Target, an Enterobacteriaceae fimbrial protein: MRSRGKYLLIAVAALSSLSTHVALADDECQLSFTTSGISFGLLKQNDVVEAKKGWNQMPSREINVNVNCQDSQPVALFIQGRAGEKGRFYFGDNSGLAVRVSNMVVDGKSYAFSKTVDRTHFTPSGESQESLLLRNNDGIIAVDNQAPVSGSHMSFTMKLTPVLNDRQFSYSTDITTLESDLMWEVLTQQ

Starting design, a 63-residue minibinder: MRPRIFVFFRLRLTIRYVDGPDGPVAILTFDYEVTVYVTDRRGRRRRRRERTRETFVLRLPRR

In the starting model, the binder's first strand paired with target residues 174–186 through backbone hydrogen bonds. Side chains on one face met hydrophobic target residues such as L31, F33, F91 and L160, while those on the other met E179, D181 and M183. The binder's second and third strands added contacts around target V22, M58 and R61. All structures and outcomes here came from computational prediction, with nothing measured at the bench.

## Mutant 1: F9R

F9R was expected to reduce affinity. Binder F9 had packed against target I63, L160 and L182, with a backbone hydrogen bond to L182. With arginine, the binder could not be placed reliably, probably because burying a charge among these hydrophobic residues is costly.

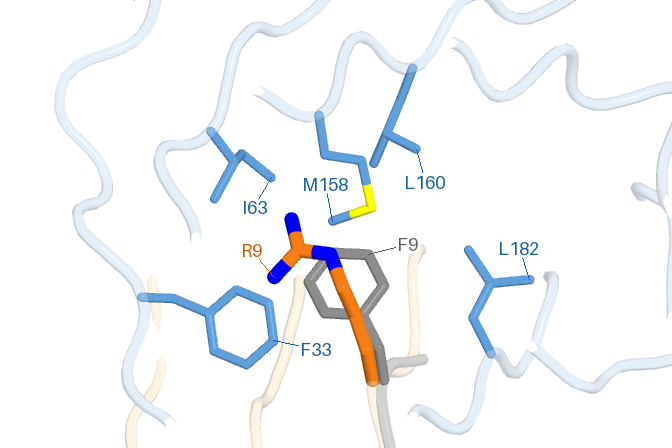
F9R with target I63, L160 and L182; in close-ups the old side chain is gray, the new one orange and target residues blue. The close-ups each come from a single predicted structure, whose polar contacts are dashed; the text counts only contacts that most of the models share.

## Mutant 2: L28M

L28M left the prediction essentially unchanged. The binder shifted, but methionine rested against target M58 as leucine had, suggesting that either flexible hydrophobic side chain served. The starting design remained the incumbent, the best so far.

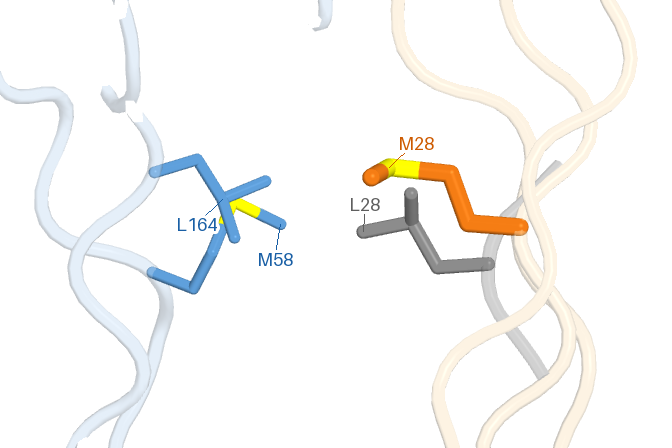
L28M with target M58 and L164.

## Mutant 3: R10P

R10P came out behind in the prediction. Binder R10 had formed salt bridges with target E179 and D181, and the mutant yielded no dependable model of the complex. Proline removes the charge and fits poorly in the middle of a strand, so either effect could have been responsible.

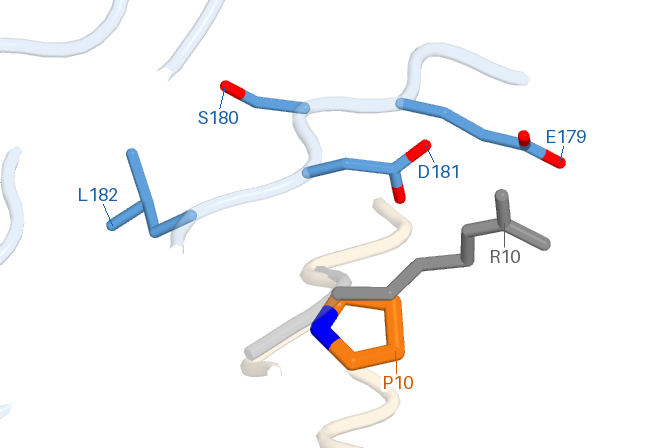
R10P with target residues E179 through L182.

## Mutant 4: L11Y+I27V+R48I

The prediction for L11Y+I27V+R48I was level with the incumbent's. Binder Y11 kept leucine's contacts with target F91, L97 and S180, and also reached R61, L160 and P162. Binder position 27 had no consistent contact either way, while I48 met target H21 where arginine had grazed V22 and A23. Elsewhere, binder Y32 gained target T35 and binder E54 gained I38, but binder F56 lost L43. The added contacts brought no net benefit, and the changes were dropped.

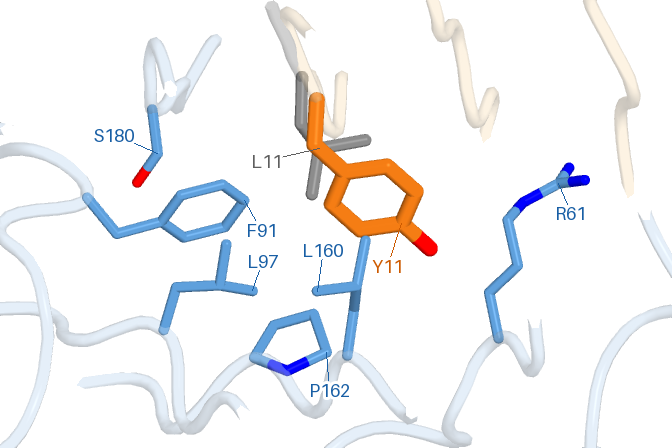
L11Y with target R61, F91, L97, L160 and P162.

## Mutant 5: F9V

F9V was expected to enhance affinity and became the incumbent. Valine kept the backbone bond to target L182 and touched F33, giving up phenylalanine's packing against I63, L160 and L182. A compact hydrophobic residue that favors strands may have let the binder settle more easily than the bulky ring did.

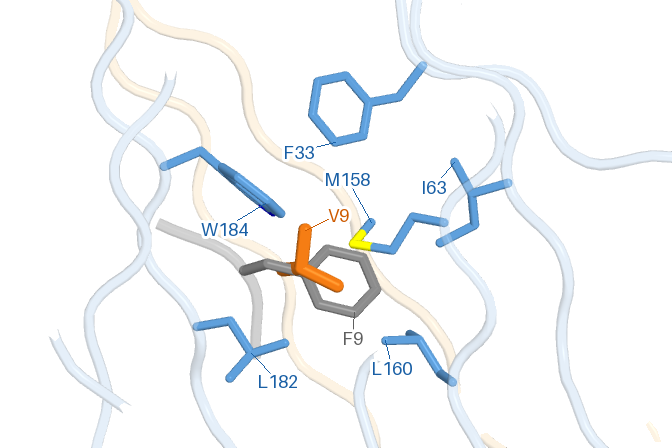
F9V with target F33, I63, L160 and L182.

## Mutant 6: I5V

With I5V, the design fell behind in the prediction. Binder I5 had packed against target C29, L31 and V186 and made a backbone bond to V186. Valine retained only the L31 contact. This end of the paired strand apparently loosened, and a new hydrogen bond from binder T52 to target R61 did not compensate.

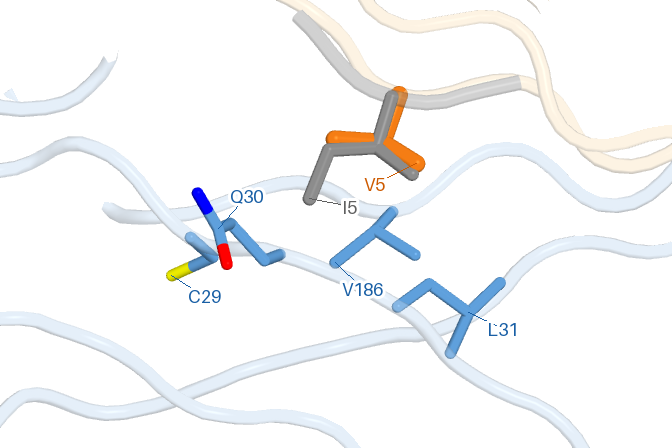
I5V with target C29, L31 and V186.

## Mutant 7: P24G+R41T+R59E

P24G+R41T+R59E was expected to reduce affinity. In the incumbent, binder P24 touched target Y171, binder R41 formed a salt bridge with target D26, and binder R59 lay against target V48. None of the replacements held a lasting contact. Binder Y17 also lost its packing against target Q168 and its backbone bond to D174. The setback could not be assigned to any single change.

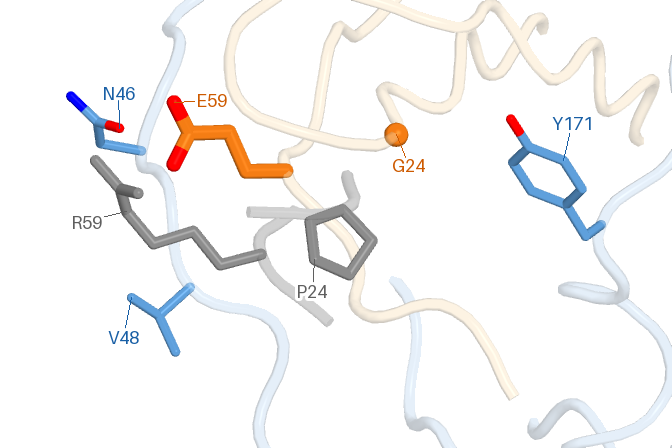
R59E and P24G with target N46, V48 and Y171.

## Mutant 8: F56Q

F56Q made no appreciable difference to predicted affinity and was not kept. Binder F56 had only brushed target K44 and D47 in the incumbent, whereas glutamine lay against F40. Binder Y17 lost the same contacts as in the previous mutant, suggesting that their loss alone need not be costly.

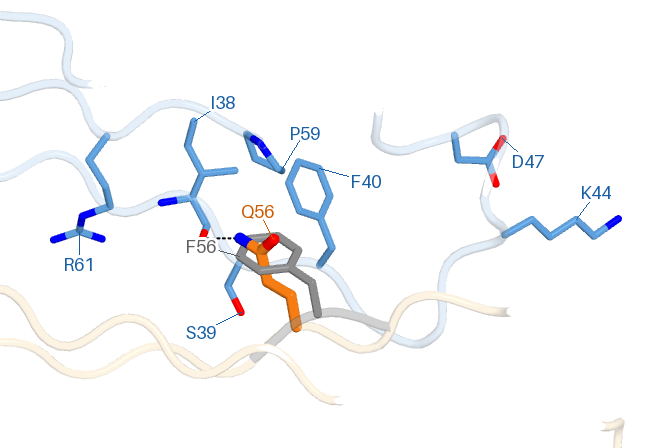
F56Q with target F40, K44 and D47.

## Mutant 9: Y32L

Y32L came out ahead in the prediction, joining F9V in the incumbent. Tyrosine had touched target T35 and I63, and leucine kept only I63. Meanwhile, binder F30 gained contact with target R61, and binder V36 with target F33. The smaller side chain may have allowed the second strand to sit more snugly.

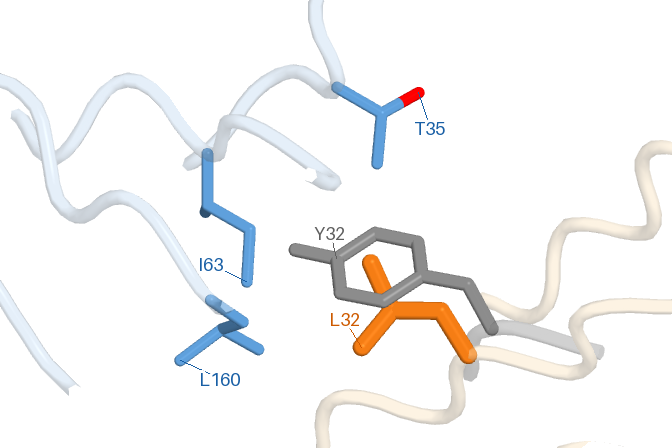
Y32L with target T35, I63 and L160.

## Mutant 10: V34I

Predicted affinity held steady with V34I, so valine stayed. Isoleucine preserved the contact with target F33 and extended to I63. There seemed to be room for the extra carbon, but little reward for adding it.

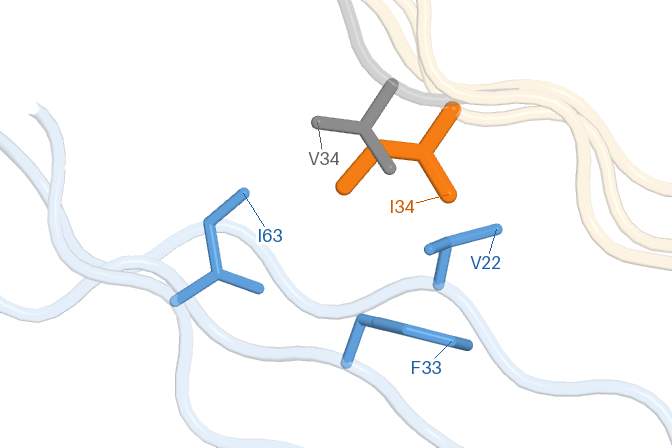
V34I with target V22, F33 and I63.

## Mutant 11: V9A

V9A was expected to reduce affinity. In this incumbent, valine's only consistent contact was the backbone bond to target L182, which alanine also made, so the contacts did not explain the result. Alanine's weaker strand preference or smaller volume might. Of the residues tried at binder position 9, valine fared best, between alanine and phenylalanine in size.

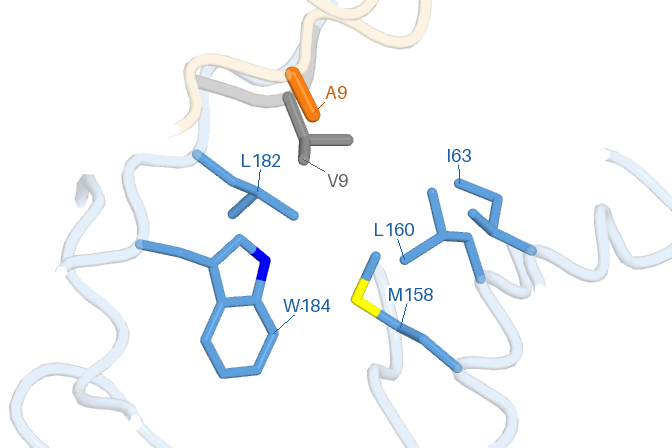
V9A with target I63, L160, L182 and W184.

## Mutant 12: L11Q

L11Q finished roughly even in the prediction and was set aside. Glutamine retained the backbone bond to target S180 and the packing against F91, exchanging L160 for L97, while binder V36 lost target F33. Together with the earlier tyrosine, this suggested that binder position 11 tolerated some polarity despite its hydrophobic neighbors.

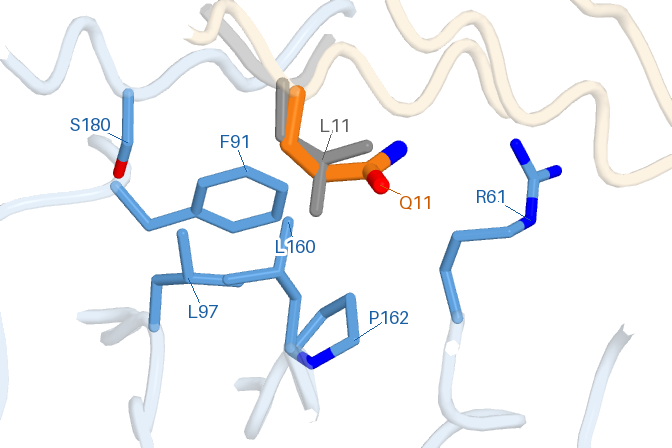
L11Q with target F91, L97, L160 and S180.

## Mutant 13: I5T+Y17L+V34I

I5T+Y17L+V34I left expected affinity about where it was, and the incumbent stood. Binder T5 traded target C29 for L31 but, unlike the earlier valine, kept both packing and backbone bonding with V186, which may have mattered more than side-chain size. Binder L17 still touched target F169, with a backbone bond to D174 replacing tyrosine's bond to Q168. Binder I34 again added target I63. Elsewhere, binder V9 regained target F33, and binder V36 moved from target L31 and F33 to V22 and L24. Opposing effects could have cancelled.

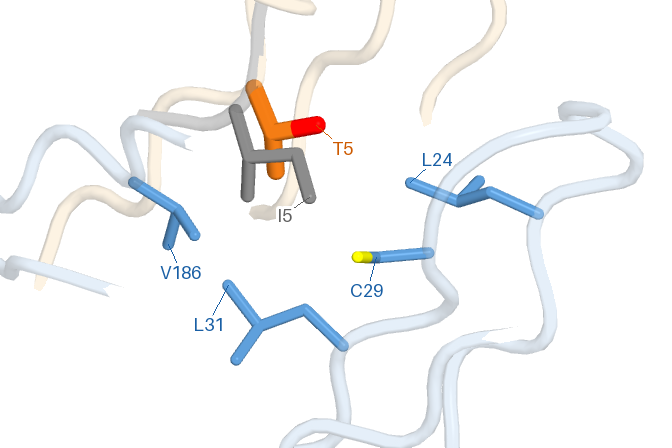
I5T with target L24, C29, L31 and V186.

## Mutant 14: T55V

T55V had no evident effect on the prediction and was not adopted. Neither residue maintained contact with the target, so swapping a hydroxyl for a methyl group probably went unfelt at the interface.

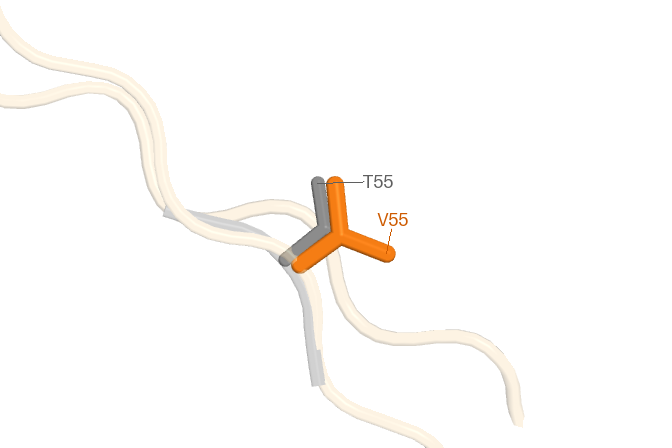
T55V, with no target residue near enough to draw.

## Mutant 15: F6V

The prediction was indifferent to F6V, and phenylalanine remained. Valine held on to target M183 but no longer reached E185. Binder R4 also lost its salt bridge to E185, while binder I5 gained target Q30. Neither the ring nor that salt bridge appeared essential.

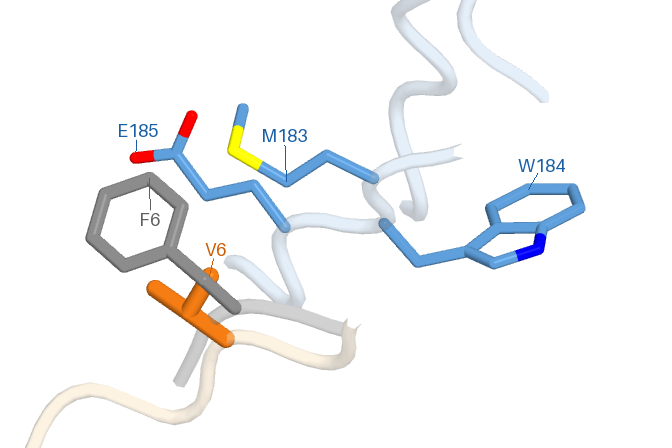
F6V with target M183, W184 and E185.

## Mutant 16: Y17P+T39V+E54D

Y17P+T39V+E54D came out ahead in the prediction and became the incumbent. Binder P17 rested against target T173, giving up tyrosine's packing against F169 and hydrogen bond to the Q168 backbone. Binder position 39 stayed out of regular contact, and the shorter D54 preserved the salt bridge to target R61. On the third strand, binder F56 gained target L43 and binder L58 gained V49. Proline may be easier to accommodate at the end of the pairing than in its middle, but no change could be credited individually.

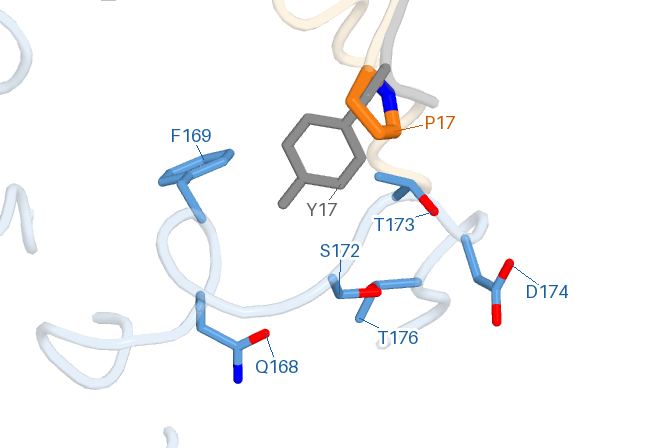
Y17P with target Q168, F169, T173 and D174.

## What the target favored

The best design carried F9V+Y17P+Y32L+T39V+E54D and came out far ahead of the start in the prediction, with a confidently modelled interface.

Final sequence: MRPRIFVFVRLRLTIRPVDGPDGPVAILTFDLEVTVYVVDRRGRRRRRRERTRDTFVLRLPRR

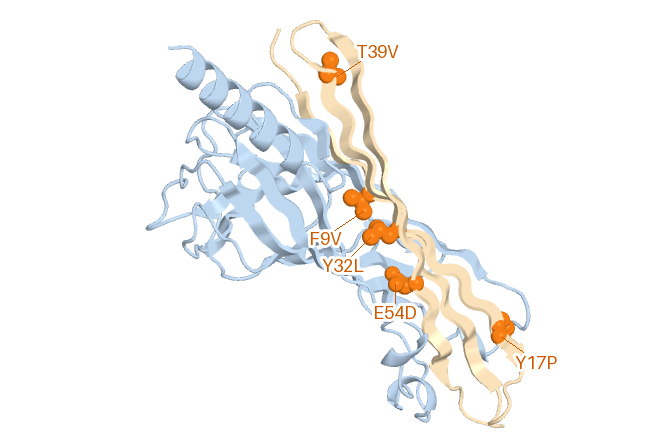
The final complex, with the target pale blue, the binder pale orange and side chains differing from the start as orange spheres.

The predictions favored a continuous strand, with binder positions 5, 7, 9, 11, 13 and 15 bonded to the target backbone from V186 to T176. Its inward face was hydrophobic: binder I5 and V7 met target L31, and binder L11 and L13 met target F91. Valine was preferred at position 9, while position 11 was more permissive. On the other face, binder R10 and R12 complemented acidic target E179, with R10 also reaching D181.

Beside this strand, the predictions favored leucine over tyrosine at binder position 32, against target I63. Hydrophobic residues at binder positions 28, 30 and 34 covered target M58, P162 and F33, and an acidic residue at 54 paired with target R61.

The predictions argued against arginine or alanine at binder position 9, proline at 10, loosening position 5 from target V186, and stripping the outlying contacts at 24, 41 and 59 together. Adding contacts alone did not reliably improve predicted affinity.